Biochemist: The target is a transcription elongation factor, or possibly one domain of it, from unclassified Candidatus Bathyarchaeota: MGRRRKKEEKIIRKTLPELFLCPNCAKNSIKVTIDPKNNLAGIRCSACHLHGRITIEPNTAPVDAYSIFVDKYYEEEATHKVG

The starting design is a 94-residue minibinder: MDEEEEIERNRAARERARRIARARRRFEFFKRMIPHFDKEQIENLLQIFDYYQDRYREYDPDEPYLFYYHFLDQGKEELEKRLEEIEEEERRRR

The predicted pose of the binder on its target:
Amino acid sequence: MGRRRKKEEKIIRKTLPELFLCPNCAKNSIKVTIDPKNNLAGIRCSACHLHGRITIEPNTAPVDAYSIFVDKYYEEEATHKVG
Amino acid sequence: MDEEEEIERNRAARERARRIARARRRFEFFKRMIPHFDKEQIENLLQIFDYYQDRYREYDPDEPYLFYYHFLDQGKEELEKRLEEIEEEERRRR
């Protein structure tokens, strides 16, 4: 009974990259890169080139680093800081 | 055996609760982003949520999909409300 459900979309989606919504351009183009050696996370939007780095604790997941970055983004936007 | 199973179930439940809390924080940021986006961006986001709505039903959630698993319907509702607000503003301006 689901025969009209995009059956031609069986094209695989098994390993989607972990991308996040960009607060500046609204595209799912934010990539988080964890640098465990330096306790840093790099955040970069491939579409609008928003970027930043944040200090992280050793077991920080990419989604947690993203959340910290978004908090800082809106704090900096309120101060009209250029990134 | 029952005690050991209960301890493991409690640990798994706490881990799942922590992951859900992270996804909820992501959703709160999502809601704060919406007023900053224009009509085209909202429309594109609705298409993305439709895409994940179809995928979510086919797969168990992992960390990227956990956000969509718990907040997809709420997220679409917020996007639709924002789109209606924008369209109402356009009607008032002609």
């Amino acid at each position: 009974m689901g025969r009209r459900r995009k059956k031609e979309e069986k094209i695989i989606r098994k390993t989607l990259p972990e991308l996040f919504l960009c607060p500046n351009c609204a595209k799912n183009s934010i990539k988080v890169t964890i640098d465990p050696k330096n306790n840093l996370a790099g955040i970069r939007c491939s579409a609008c080139h928003l970027h930043g780095r944040i200090t992280i604790e050793p077991n920080t997941a990419p989604v947690d680093a993203y959340s910290i970055f978004v908090d800082k983004y809106y704090e900096e936007e309120a101060t009209h800081k250029v990134g | 055996m029952d005690e050991e199973e209960e301890i493991e179930r409690n640990r798994a439940a706490r881990e799942r609760a922590r992951r859900i809390a992270r996804a909820r924080r992501r959703f709160e940021f999502f809601k704060r982003m919406i007023p900053h986006f224009d009509k085209e961006q909202i429309e594109n986001l609705l298409q993305i949520f439709d895409y994940y709505q179809d995928r979510y039903r086919e797969y168990d959630p992992d960390e990227p999909y956990l956000f969509y698993y718990h907040f997809l319907d709420q997220g679409k509702e917020e996007l639709e409300k924002r789109l209606e607000e924008i369209e109402e503003e356009e009607r008032r301006r002609r």

Where do they meet?

Structural biologist: Every structure and outcome here is computed, with nothing measured in a lab. On the binder's first helix, Arg26, Phe29, Phe30, Met33 and His36 cover a largely hydrophobic target patch of Phe20, Leu21, Pro23, Ser67, Val70 and Tyr74. Binder Arg22 and Arg32 form salt bridges with target Asp64 and Asp71. Binder Phe37, Gln41 and Leu45 gather around the target loop at Ala26.

Biochemist: Is complex formation favoured or disfavoured by R22L?

Structural biologist: Neither; it is predicted to be about the same, so the starting design stays. Binder Arg22 pairs with target Asp64, whereas leucine rests against target Val63 in a shifted pose. The hydrophobic contact may offset the lost salt bridge.

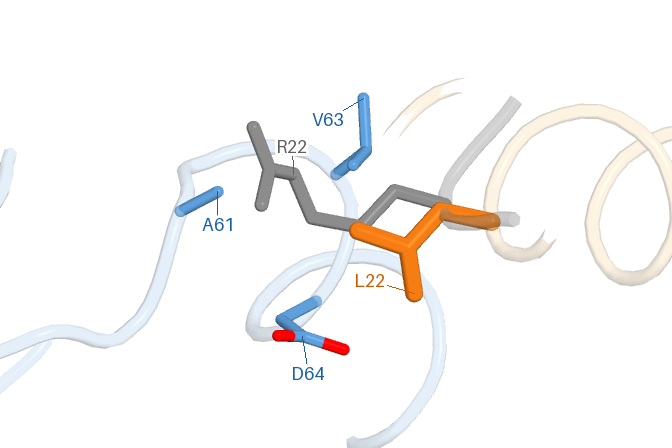
R22L near target Val63 and Asp64, with the old binder laid onto the new pose, the old side chain gray, the new one orange and target residues blue. Each close-up shows one of several predicted models, with close polar atoms joined by dashes; only those that persist from model to model count as bonds in the text.

Biochemist: Does E63H give better affinity than the starting design has?

Structural biologist: No, predicted affinity is about equal, and the mutation is dropped. Glu63, in a binder loop, has no steady partner, and histidine only grazes target Leu16.

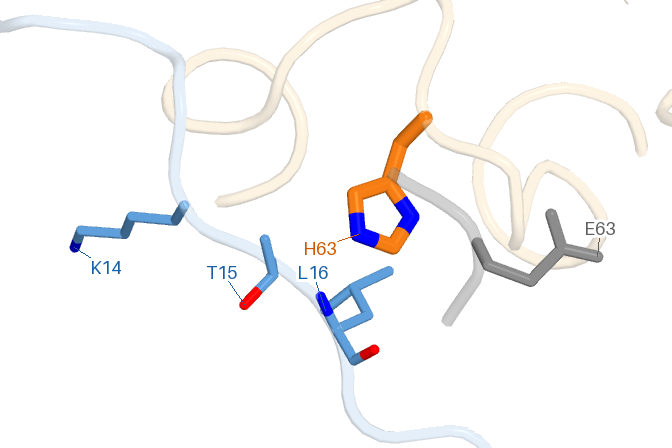
E63H near target Lys14, Thr15 and Leu16, with the old binder laid onto the new pose.

Biochemist: What happens to binding in the Q41L mutant?

Structural biologist: It is predicted to go down. Gln41, on the binder's second helix, hydrogen-bonds to the backbone of target Cys25 and touches Ala26. The mutant cannot be placed reliably, but leucine's inability to make that bond is a plausible cause.

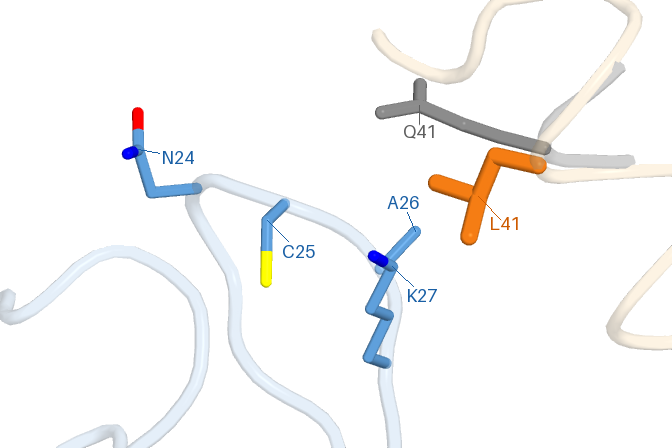
Q41L overlaid on the earlier pose, near target Cys25 and Ala26.

Biochemist: Is complex formation favoured by R26E+F29Y+F37R+Q41A?

Structural biologist: It is predicted to be disfavoured, with no trustworthy pose. The original residues contact target Phe20, Ser67, Val70 and the loop around Pro23 and Ala26. New charges beside hydrophobic residues could hurt, as could losing the glutamine's hydrogen bond, but the effects cannot be separated.

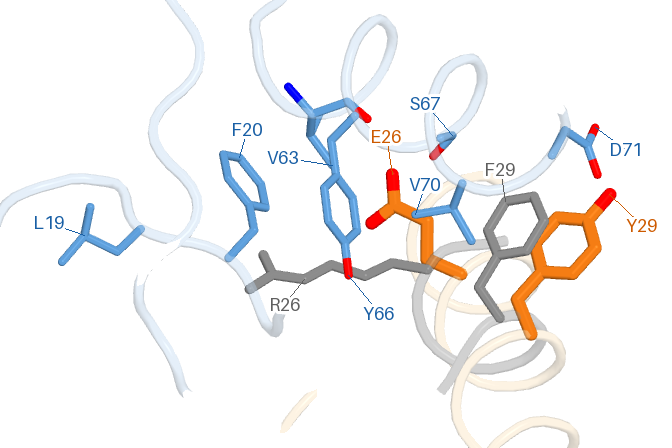
R26E and F29Y overlaid on the earlier pose, near target Phe20, Ser67 and Val70.

Biochemist: Does Y59W improve affinity?

Structural biologist: No, computed affinity is poorer. Binder Tyr59 sits in a loop and only brushes target Arg13, and the mutant's placement is uncertain. So slight a contact does not explain the loss.

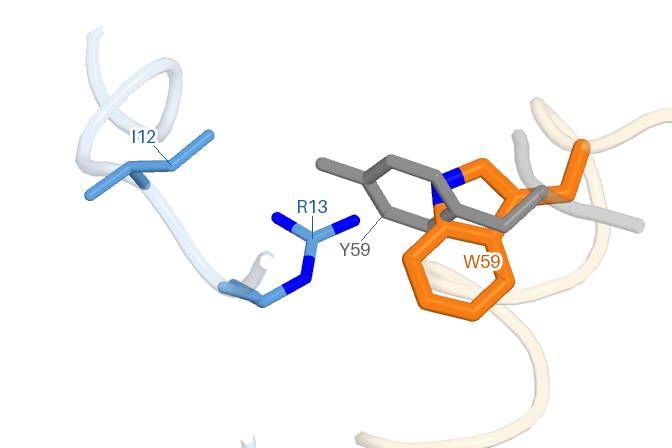
Y59W overlaid on the earlier pose, near target Ile12 and Arg13.

Biochemist: What happens to binding with D54E+E58P?

Structural biologist: It is expected to fall. On the binder's second helix, Asp54 has no steady partner and Glu58 just reaches target Arg13. No dependable pose emerges. Proline may disturb the helix, though it is not tested alone.

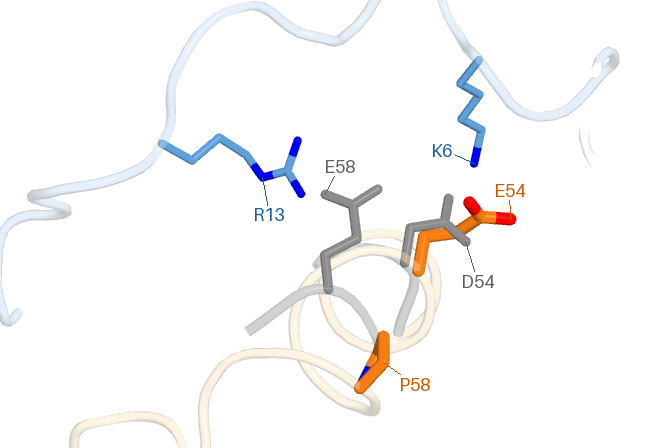
D54E+E58P overlaid on the earlier pose, near target Lys6 and Arg13.

Biochemist: Does R26L favour or disfavour the complex?

Structural biologist: It favours it in the prediction, making this the best design so far. Binder Arg26 lies against target Phe20; leucine keeps that contact and adds target Val63 and Tyr66. A shorter, uncharged side chain seems to fit this hydrophobic corner better.

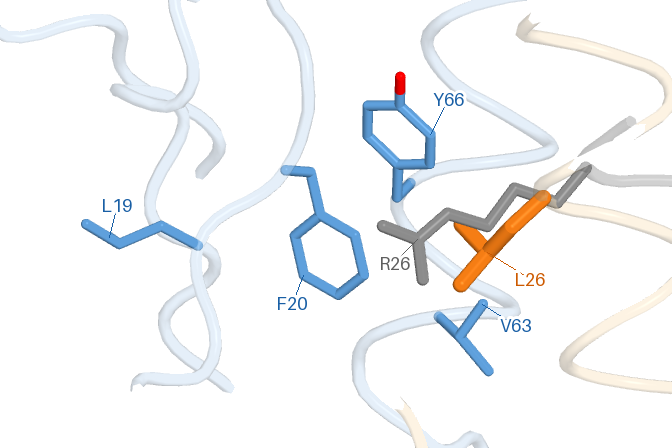
R26L beside target Phe20, Val63 and Tyr66.

Biochemist: With Leu26 in the binder, does E4Y+F37L+I48V+Y59F give better affinity?

Structural biologist: No, predicted affinity is far poorer, and the pose is unresolved. Beforehand, binder Phe37 covers target Pro23 and Ala26, and binder Tyr59 now leans on target Lys14 and Leu16. Binder Ile48 skims target Asn28, while binder Glu4 has no steady contact. The changes at 37 and 59 are the natural suspects, but neither is isolated.

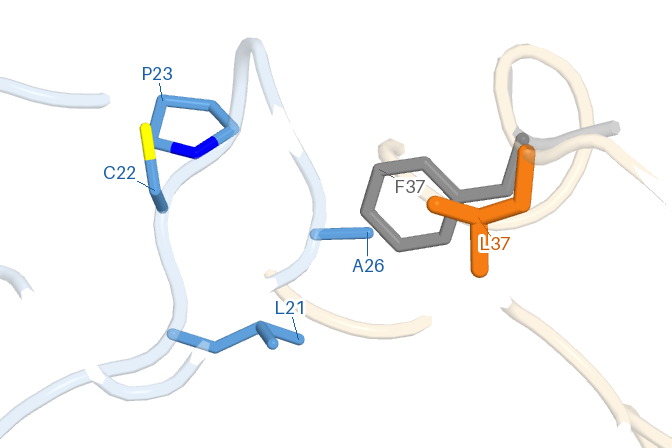
F37L overlaid on the earlier pose, near target Leu21, Pro23 and Ala26.

Biochemist: What happens to binding in the Y59Q mutant?

Structural biologist: Modelled binding drops sharply, leaving no reliable pose. Glutamine lacks the ring that binder Tyr59 lays against target Lys14 and Leu16. Since tryptophan also does worse, tyrosine's particular size and shape may matter.

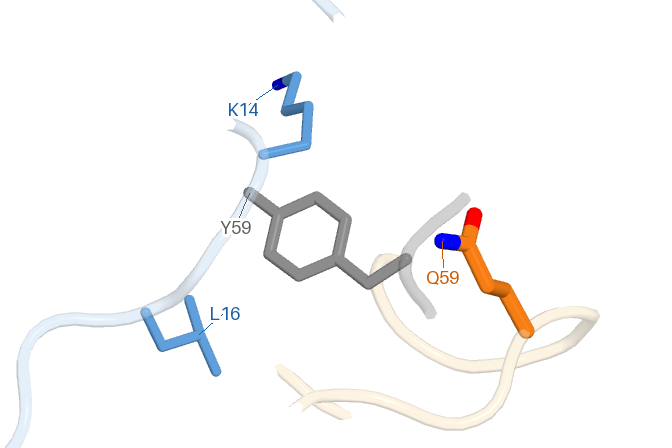
Y59Q overlaid on the earlier pose, near target Lys14 and Leu16.

Biochemist: Is complex formation favoured or disfavoured by E3Y+F29T?

Structural biologist: Strongly favoured, by prediction, and both mutations join R26L. Binder Phe29 lies across target Ser67, Val70 and Asp71. In a shifted pose, threonine nestles against target Tyr66 and Val70 and hydrogen-bonds to Ser67. Its small size and hydroxyl may seat the helices together better. Binder position 3 has no steady contact either way, so the contacts point to F29T without proving it responsible.

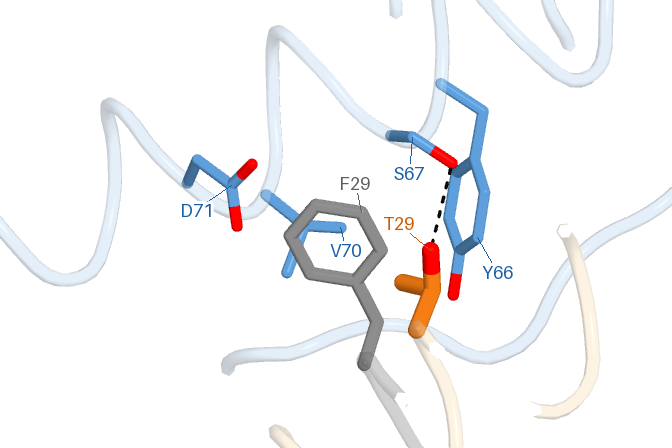
F29T beside target Tyr66, Ser67, Val70 and Asp71.

Biochemist: Does H36V+Y68M give better affinity than the best design so far?

Structural biologist: No, computed affinity is much poorer. Valine still touches target Tyr74, as binder His36 does. On the binder's third helix, however, Tyr68 hydrogen-bonds to target Asn28, and methionine finds no steady partner. The bond from binder Thr29 to target Ser67 also disappears, and these polar losses may explain the drop.

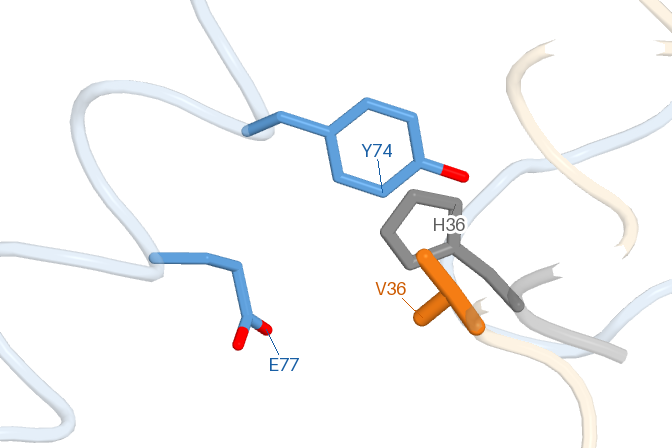
H36V beside target Tyr74 and Glu77.

Biochemist: What happens to binding with R22I+R32N+F37S+Q41M?

Structural biologist: It is predicted to fall steeply, and the new contacts are uncertain. Binder Arg22 starts out against target Val63. The other mutations remove the charge that pairs with target Asp71, the ring covering target Leu21, Pro23 and Ala26, and the amide bonded to target Cys25's backbone. Any of these could matter.

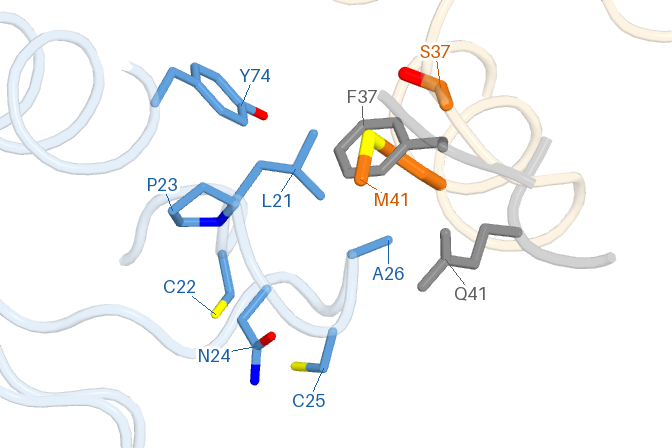
F37S and Q41M overlaid on the earlier pose, near target Leu21, Pro23, Cys25 and Ala26.

Biochemist: Is the complex favoured by M33L?

Structural biologist: It is disfavoured in the prediction. Like binder Met33, leucine touches target Leu21, Pro23, Val70 and Tyr74, and binder Arg25 even gains contact with target Asp64. The contacts do not explain the loss; perhaps flexible, unbranched methionine fits more snugly between the target's loop and helix.

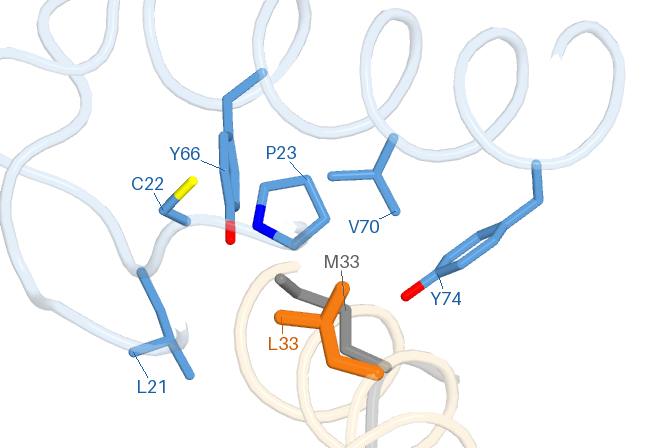
M33L among target Leu21, Pro23, Val70 and Tyr74.

Biochemist: Does L26Y+H36I+F37Q+Y65Q improve affinity?

Structural biologist: No, modelled affinity is far poorer. Binder Tyr26 keeps leucine's partners and adds a hydrogen bond to target Leu21's backbone, while binder Ile36 stays on target Tyr74. Binder position 65 goes from grazing target Lys14 and Leu16 to resting on Pro17 and Glu18, and binder Asp60 gains a backbone hydrogen bond with target Lys14. But binder Gln37 loses phenylalanine's packing on the target loop, only skimming target Ala26 and Tyr74. That loss may outweigh the gains.

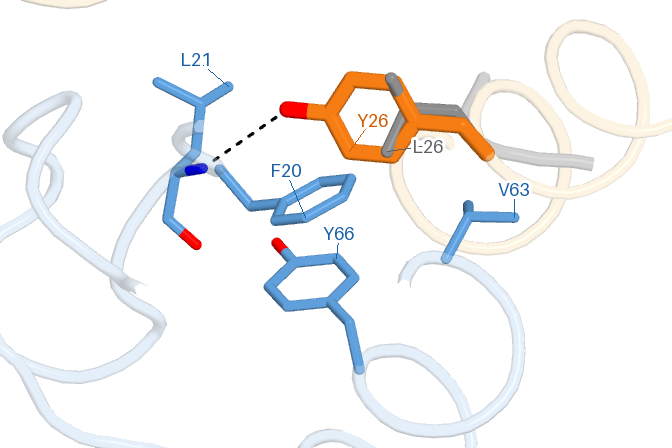
L26Y beside target Phe20, Leu21, Val63 and Tyr66.

Biochemist: What happens to binding in the H36N+Q41L+E58M+Y59F mutant?

Structural biologist: It is expected to go far down, with no dependable pose. Binder Glu58 and Tyr59 make little or no contact at this stage, whereas binder His36 meets target Tyr74 and binder Gln41 bonds to target Cys25's backbone. Q41L is unfavourable alone in the starting design, so it probably contributes.

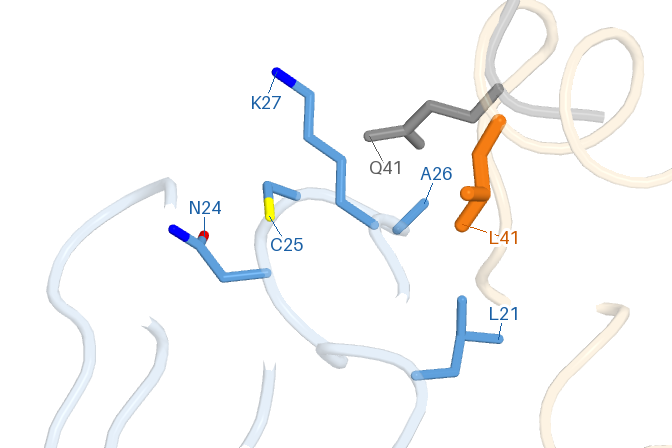
Q41L overlaid on the earlier pose, near target Asn24, Cys25 and Ala26.

Biochemist: Is complex formation favoured or disfavoured by D2N+D38S+I48V+R55N?

Structural biologist: It is predicted to be favoured, and all four carry forward. None of these positions steadily touches the target before or after. Elsewhere, binder Arg22 gains contact with target Glu18, and binder Gln41 gains a hydrogen bond to target Asn24's backbone. The benefit appears indirect and cannot be assigned to one mutation.

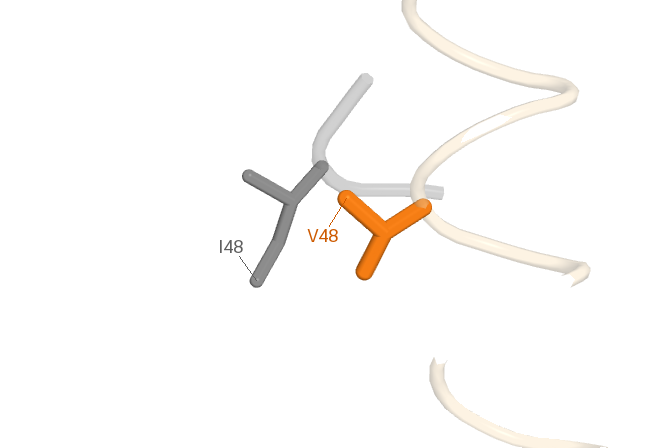
I48V, with no target residue close enough to draw.

Biochemist: Does L26N+Y56L give better affinity than the best design so far?

Structural biologist: Yes, predicted affinity is better, and both are kept. Binder Asn26 retains target Phe20 and Val63 but loses Tyr66, and binder position 56 has no steady contact either way. Binder Arg22 loses its packing and salt bridge with target Glu18, while binder Glu63 comes near that like charge. These contacts do not account for the gain.

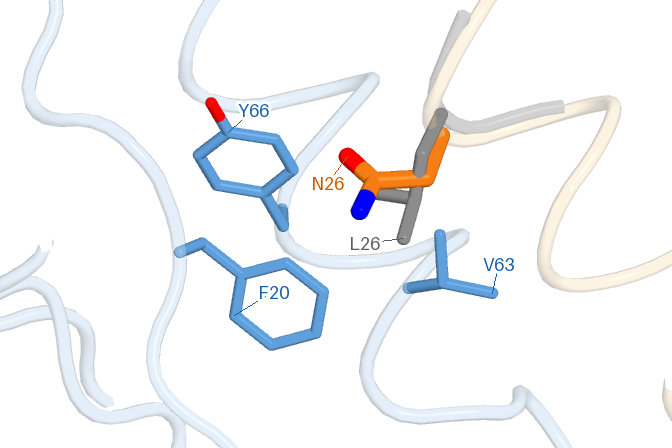
L26N beside target Phe20, Val63 and Tyr66.

Biochemist: Which design is best overall?

Structural biologist: The one carrying D2N+E3Y+R26N+F29T+D38S+I48V+R55N+Y56L, predicted to bind far better than the start, with a confidently modelled interface: MNYEEEIERNRAARERARRIARARRNFETFKRMIPHFSKEQIENLLQVFDYYQDNLREYDPDEPYLFYYHFLDQGKEELEKRLEEIEEEERRRR

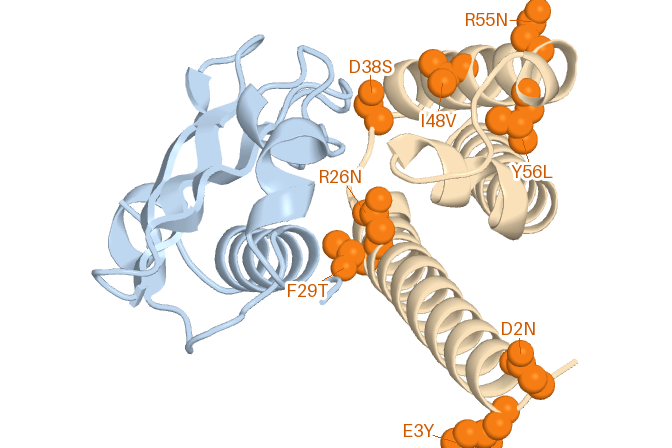
The whole final complex, with the target pale blue, the binder pale orange and side chains that differ from the start as orange spheres.

Biochemist: What does this target want from a binder?

Structural biologist: The predictions favour a hydrophobic centre, with binder Phe30, Met33, Phe37 and Leu45 around target Leu21, and binder His36 against target Tyr74. Methionine is preferred to leucine at binder position 33. Position 26 does well with a compact, uncharged side chain, leucine or asparagine, against target Phe20 and Val63.

Around that centre they favour polar partners: a small hydroxyl-bearing residue like binder Thr29 for target Ser67, binder Gln41 for the target loop's backbone, and binder Arg25 and Arg32 for target Asp64 and Asp71. Of these, only Gln41 is tested alone.

They argue against leucine at binder positions 33 and 41, and tryptophan or glutamine at 59. Every mutant replacing binder His36 or Phe37 also fares worse, although always alongside other mutations, so the cautious choice is to keep both rings.